# Side-chain swaps in a minibinder against a Brevundimonas DUF559 protein

The target is a DUF559 domain-containing protein from Brevundimonas.

Target sequence: MPDGISYTRAKAMRRVMTPPEARLWACLRGSRFRNLKYRRQHPVGPYILDFYCAAARLGVEIDGMGHASDEQAAHDRRRTAWLGGQGIKVIRLRAEDVRTELDGVLTFIGEAVRARLRD

Starting binder sequence: GKEERFEERIRRFRKKAKKKKEEAKKKGGKKLSLSDIARLAFKMNLPDFSFHDVKKVYKEFNR

Structure prediction before any mutation:
């Protein structure tokens, strides 16, 4: 493997974040948001969560598709219900909202965390 | 269907948010922030309620 050619390319051969995922992660990583740790691509049972805060048992997912099909909506409901049975709350964000309303998105995530920690 | 259940939940949420706005008004005219509305949504445990829905209600109360 060429050592200097592209450590960036070697990382890109792993799962690469979409632009909205990268934008949100920049705010969450390193416990930057409300001093809570988030993990990327966190596996739980048959699912992988885009972002997960273990302290709050909160999953955060970004929907990247412009048009949600009925099949996708049904899948999301099954996924949310299964995770809820494991004590995990999942919130879903539109990619557009992450792009254009990031401060509001962060406020929303913060309130979700707050609600989970009060219990 | 699905949209009917969602519309019913949104209507209930708007009603409760309106009540909170009236209470805040009595206590010195404070406006509901985005944070206040999100907090109410999570307190009501609305599983299909999104940031988009919170944003909609926030804009309605601050137009």
């Amino acid at each position: 493997m060429p050592d200097g050619i592209s450590y960036t390319r070697a990382k890109a051969m792993r799962r690469v974040m979409t632009p909205p995922e990268a934008r949100l992660w920049a705010c969450l990583r390193g416990s930057r948001f409300r001093n809570l740790k988030y993990r990327r691509q966190h596996p739980v049972g048959p699912y992988i969560l885009d972002f997960y805060c273990a302290a709050a048992r909160l999953g955060v997912e970004i929907d990247g598709m412009g048009h949600a099909s009925d099949e996708q909506a049904a899948h999301d409901r099954r996924r949310t219900a299964w995770l809820g049975g494991q004590g995990i709350k999942v919130i879903r964000l539109r990619a557009e909202d992450v792009r254009t309303e990031l401060d509001g998105v962060l406020t929303f995530i913060g309130e979700a965390v707050r609600a989970r920690l009060r219990d | 269907g699905k949209e009917e259940r969602f519309e019913e939940r949104i209507r209930r949420f708007r009603k409760k948010a309106k009540k909170k706005k009236e209470e805040a008004k009595k206590k010195g005219g404070k406006k509901l922030s985005l944070s206040d509305i999100a907090r109410l949504a999570f307190k009501m445990n609305l599983p299909d309620f999104s940031f988009h829905d919170v944003k909609k209600v926030y804009k309605e109360f601050n137009r």

All structures and binding effects described here are computed predictions, not experimental measurements.

## Helix 2, the N-terminus and the loops

By the model's reckoning, the F42L variant binds more weakly than the reference, which is the starting design. On binder helix 2, F42 spans target K89, I91, F108, E111, A112 and A115, whereas leucine reaches only E111 and A112. New contacts from binder S50 and F51 to target R92 do not compensate, suggesting that this broad patch suits a flat phenyl ring.

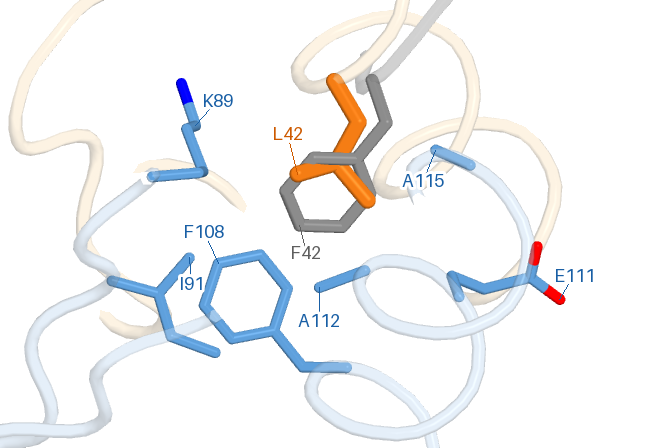
F42L beside target K89, I91, F108, E111, A112 and A115, with the old side chain gray, the new one orange and target residues blue. The close-ups each come from a single predicted structure, whose polar contacts are dashed; the text goes by what most predictions agree on, which may be fewer bonds.

The K2Y variant looks like neither a better nor a worse binder in the prediction. Binder K2, in the N-terminal loop, lies near the like charge of target R77. Tyrosine removes that pairing but finds no lasting contact, and binder H52 loses its hydrogen bond to target R94.

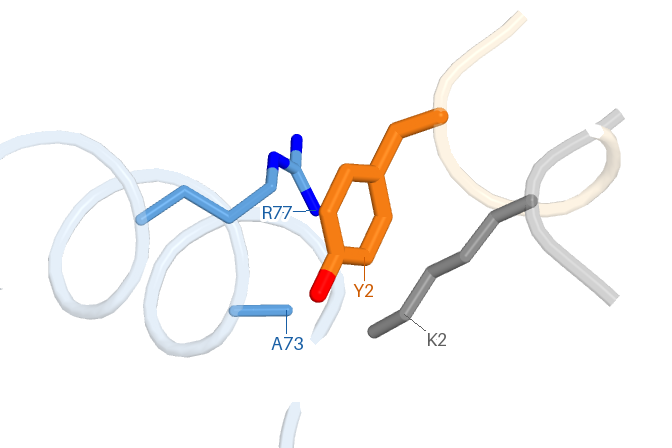
K2Y with target A73 and R77.

The binder with K2R is predicted to match the reference. Arginine keeps a positive charge near target R77, so the local chemistry changes little.

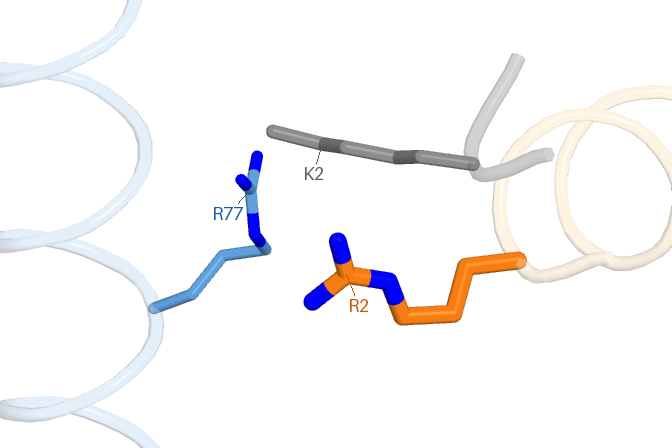
K2R with target R77, the old binder overlaid on the new pose.

P47I is expected to leave binding about unchanged. The loop proline only grazes target K89, while isoleucine rests against K89, I91 and R116. Binder F51 gains a backbone hydrogen bond to target R92 but leaves E101, and binder R39 leaves target R114, so gains and losses may cancel.

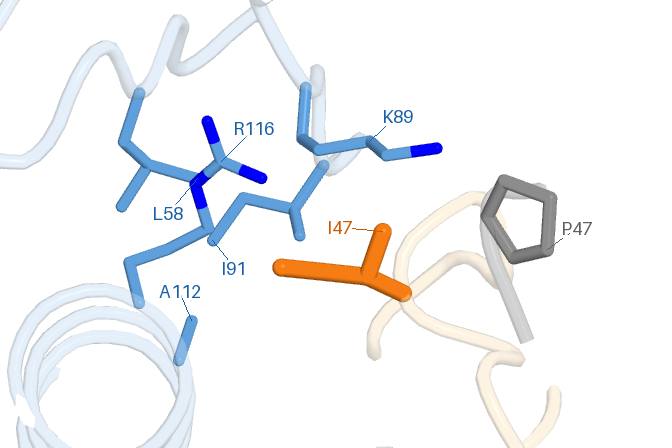
P47I with target L58, K89, I91, A112 and R116, the old binder overlaid on the new pose.

For L34I+F42V, the computed effect is a large loss of affinity. The variant has no reliable bound arrangement, so its contacts cannot be read. Both swaps put β-branched residues, which favor helices less, into helix 2, where L34 had covered target G104 and T107. Given F42L, losing the ring is a likely cause, though neither swap is isolated.

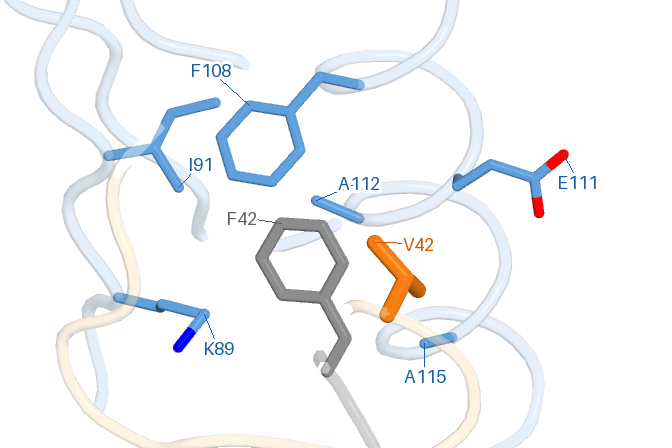
F42V with target K89, I91, F108, E111, A112 and A115.

L34K+S50E renders the modelled binder no more or less sticky. Lysine gives up leucine's packing on target G104 and T107 and merely brushes E101. In the loop before helix 3, glutamate replaces serine's glancing contacts with a salt bridge to target R92, while binder A38 gains contact with target F108. These changes may offset each other.

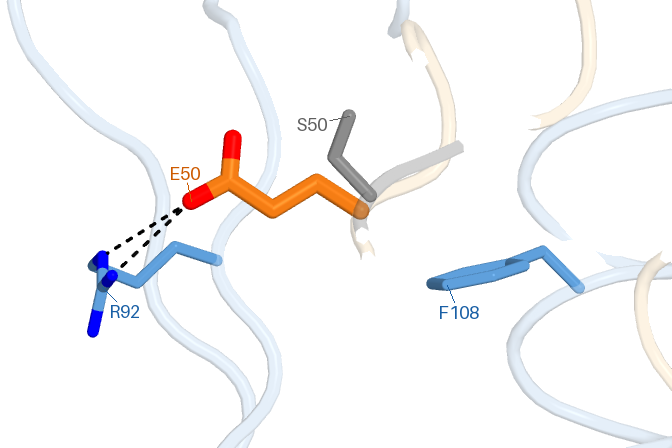
S50E with target R92 and F108.

The model rates K18R+L46H as about equal to the reference. Position 18, on binder helix 1, stays clear of the target, and loop position 46 only skims target K89 with either side chain. Binder K55 loses its salt bridge to target E101 at no evident cost.

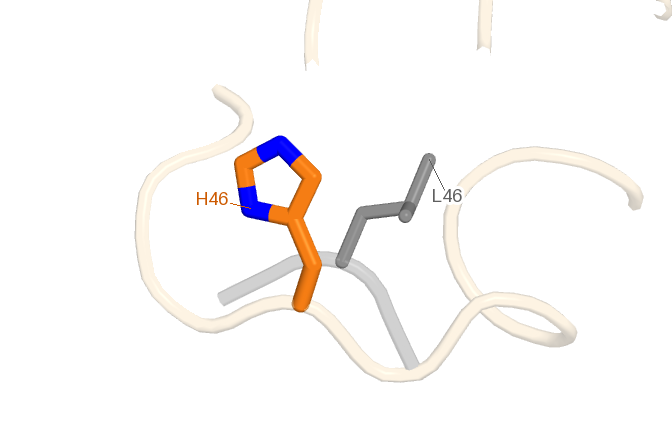
L46H, with no target residue near enough to draw.

The F42T variant looks like a far worse binder in the prediction, and the model cannot place it on the target with confidence. Small, polar and β-branched, threonine probably cannot cover the patch around target F108 and A112. This swap alone causes a loss on the scale of L34I+F42V.

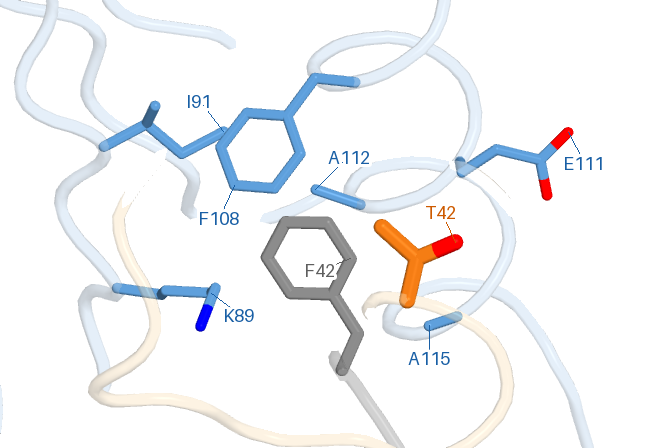
F42T with target K89, I91, F108, E111, A112 and A115.

## Helix 3 and the loop before it

The binder with K55L is predicted to outbind the reference. On helix 3, K55 forms salt bridges with target D97 and E101. Leucine gives up both but still lies against E101, and binder H52 now packs against and hydrogen-bonds to D97. Exposed salt bridges often contribute little because their charges must shed water, and leucine may let the neighboring histidine settle more closely. K55L is carried forward in the new reference.

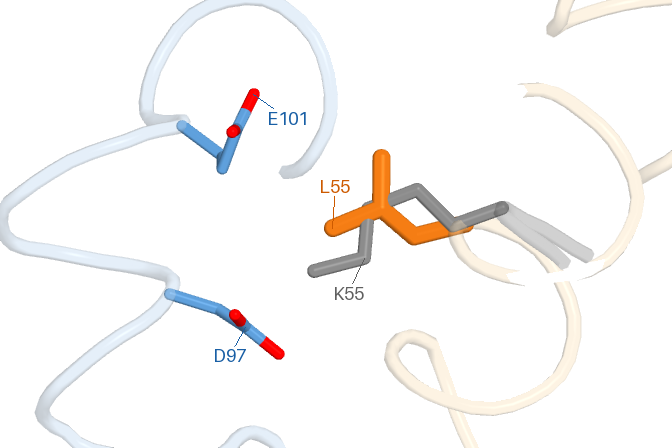
K55L with target D97 and E101.

Against this reference, S50T is expected to leave binding about the same. Threonine keeps the hydroxyl and, like serine, makes only passing contact with target R92 and F108.

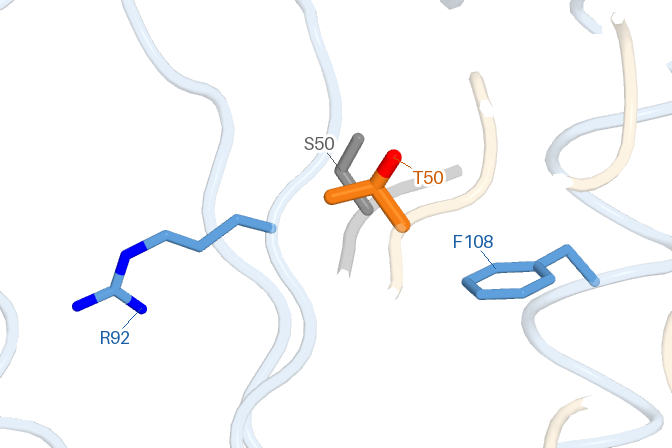
S50T with target R92 and F108.

## Helix 1, helix 2 and the adjoining loops

I10L is computed to be affinity-neutral. Neither hydrophobic side chain engages the target from this position on binder helix 1. Binder H52 stops packing on target D97, apparently without penalty.

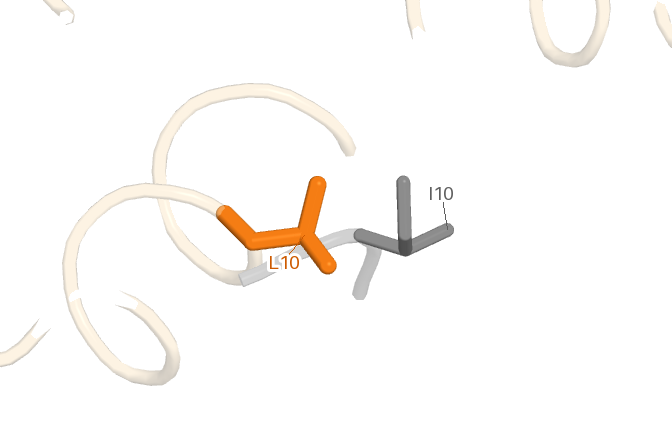
I10L, with no target residue near enough to draw.

N45I makes the modelled binder less sticky. The loop asparagine has only a faint contact with target K89, and isoleucine has no steady one. The H52 packing on target D97 disappears, but it also does so with the neutral I10L, so contacts do not explain the result. Asparagine may allow a turn shape that isoleucine resists.

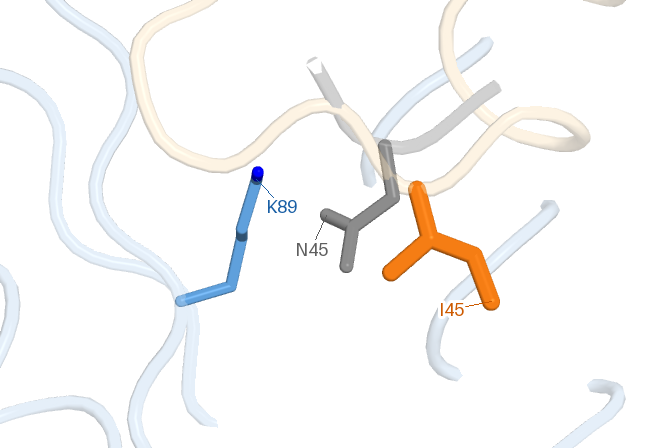
N45I with target K89.

By the model's estimate, the F42Y variant is a weaker binder than the reference. Tyrosine keeps target A112 and A115 and reaches K89, but loses I91, F108 and E111. Its hydroxyl needs room and a polar partner, which may pull the ring out of place. An aromatic ring alone therefore seems insufficient.

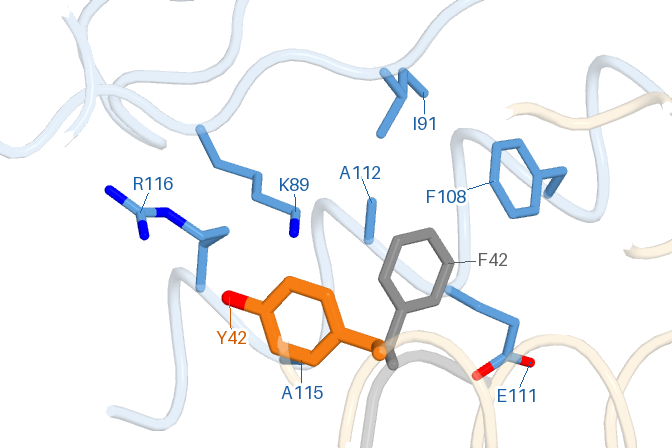
F42Y with target K89, I91, F108, E111, A112, A115 and R116.

In the prediction, G29E+L34F looks about as good as the reference. Binder loop position 29 stays off the target with either residue. Phenylalanine at 34 keeps target G104 and T107 and adds F108 without evident benefit. Together with L34K+S50E, this suggests that position 34 is fairly tolerant.

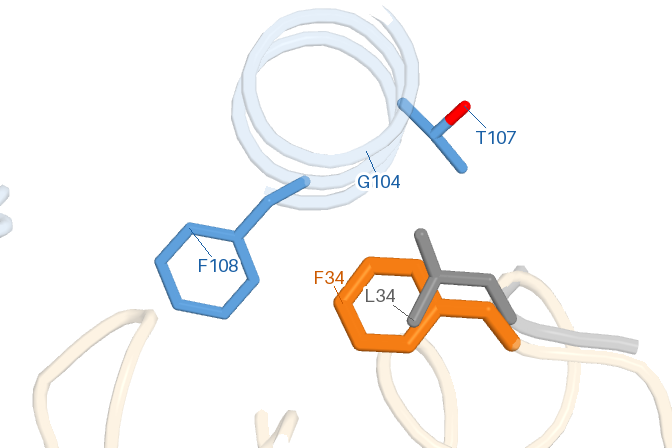
L34F with target G104, T107 and F108.

## Helix 3 and outlying loop positions

The binder with K2V+F51I is predicted to underperform the reference by a wide margin. Valine packs against target R77. On helix 3, F51 stretches across target D97, E101, G104, V105 and F108, whereas isoleucine keeps only V105 and F108 and adds L93. Binder L55 gains target D97, and binder F42 loses A115. Because the earlier swaps at position 2 are neutral, the loss of the F51 ring is the likelier cause, although it is not tested alone.

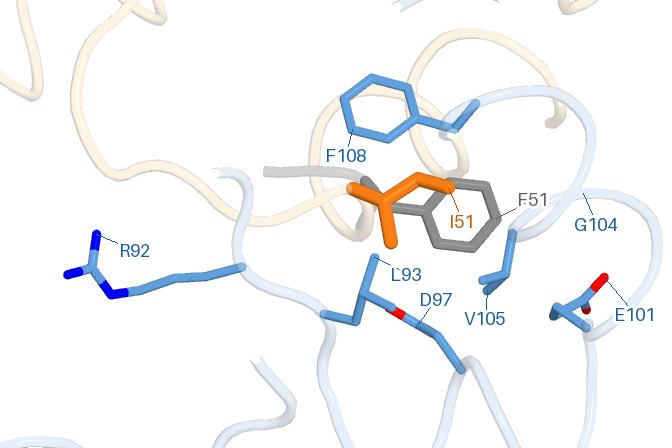
F51I with target R92, L93, D97, E101, G104, V105 and F108.

L46F+H52Q is predicted to give a better binder than the reference. Neither leucine nor phenylalanine at loop position 46 holds a target contact. On helix 3, H52 packs against and hydrogen-bonds to target R94 and D97. Glutamine keeps the D97 bond and trades R94 for a bond to the backbone of R92, which its flexible amide may reach more easily.

The binder also shifts on the target. Its S35 gains hydrogen bonds to target T107 and the D103 backbone, its L34 moves from T107 to E101, its A38 leaves E111, and its R39 loses the E111 salt bridge. Neither swap can be credited separately, and both are carried forward.

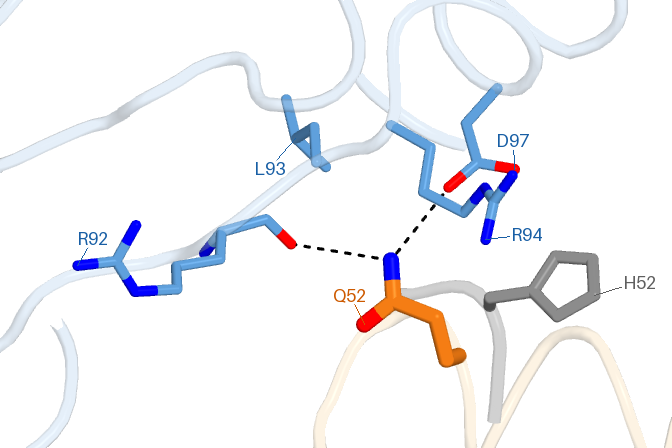
H52Q with target R92, L93, R94 and D97.

## The resulting complex

The best design overall is L46F+H52Q+K55L. It is predicted to bind far better than the starting design, and its interface is modelled with confidence.

Final binder sequence: GKEERFEERIRRFRKKAKKKKEEAKKKGGKKLSLSDIARLAFKMNFPDFSFQDVLKVYKEFNR

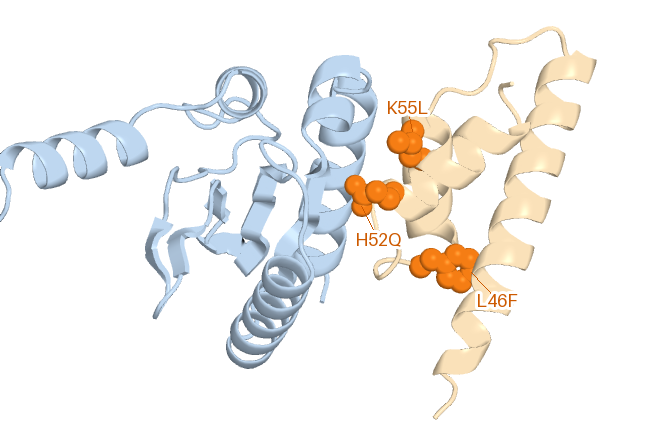
The final complex, with the target pale blue, the binder pale orange and side chains that differ from the start shown as orange spheres.

## What the target wants from a binder

The predictions favor two phenylalanines on either side of target F108. Binder F42 also covers target E111, A112 and A115, and every replacement tried, whether smaller or hydroxyl-bearing, lowers predicted binding. Binder F51 also covers target L93, D97, G104 and V105, though the evidence for keeping it comes from one paired swap. Binder A38 and V54 add small nonpolar contacts with F108.

Around these rings, the predictions favor uncharged side chains. Leucine at binder position 55 does better than lysine against target E101, despite the acidic surroundings. The best design bonds Q52 to target D97 and the R92 backbone, and S35 to target T107 and the D103 backbone. It also carries F46, whose own contribution is unresolved.

The swaps tried at binder positions 2, 10, 18, 29, 47 and 50 bring no predicted gain, and position 34 appears to accept varied side chains. The predictions argue against shrinking either ring, adding a hydroxyl to F42, placing isoleucine at loop position 45, or assuming that a salt bridge will strengthen binding.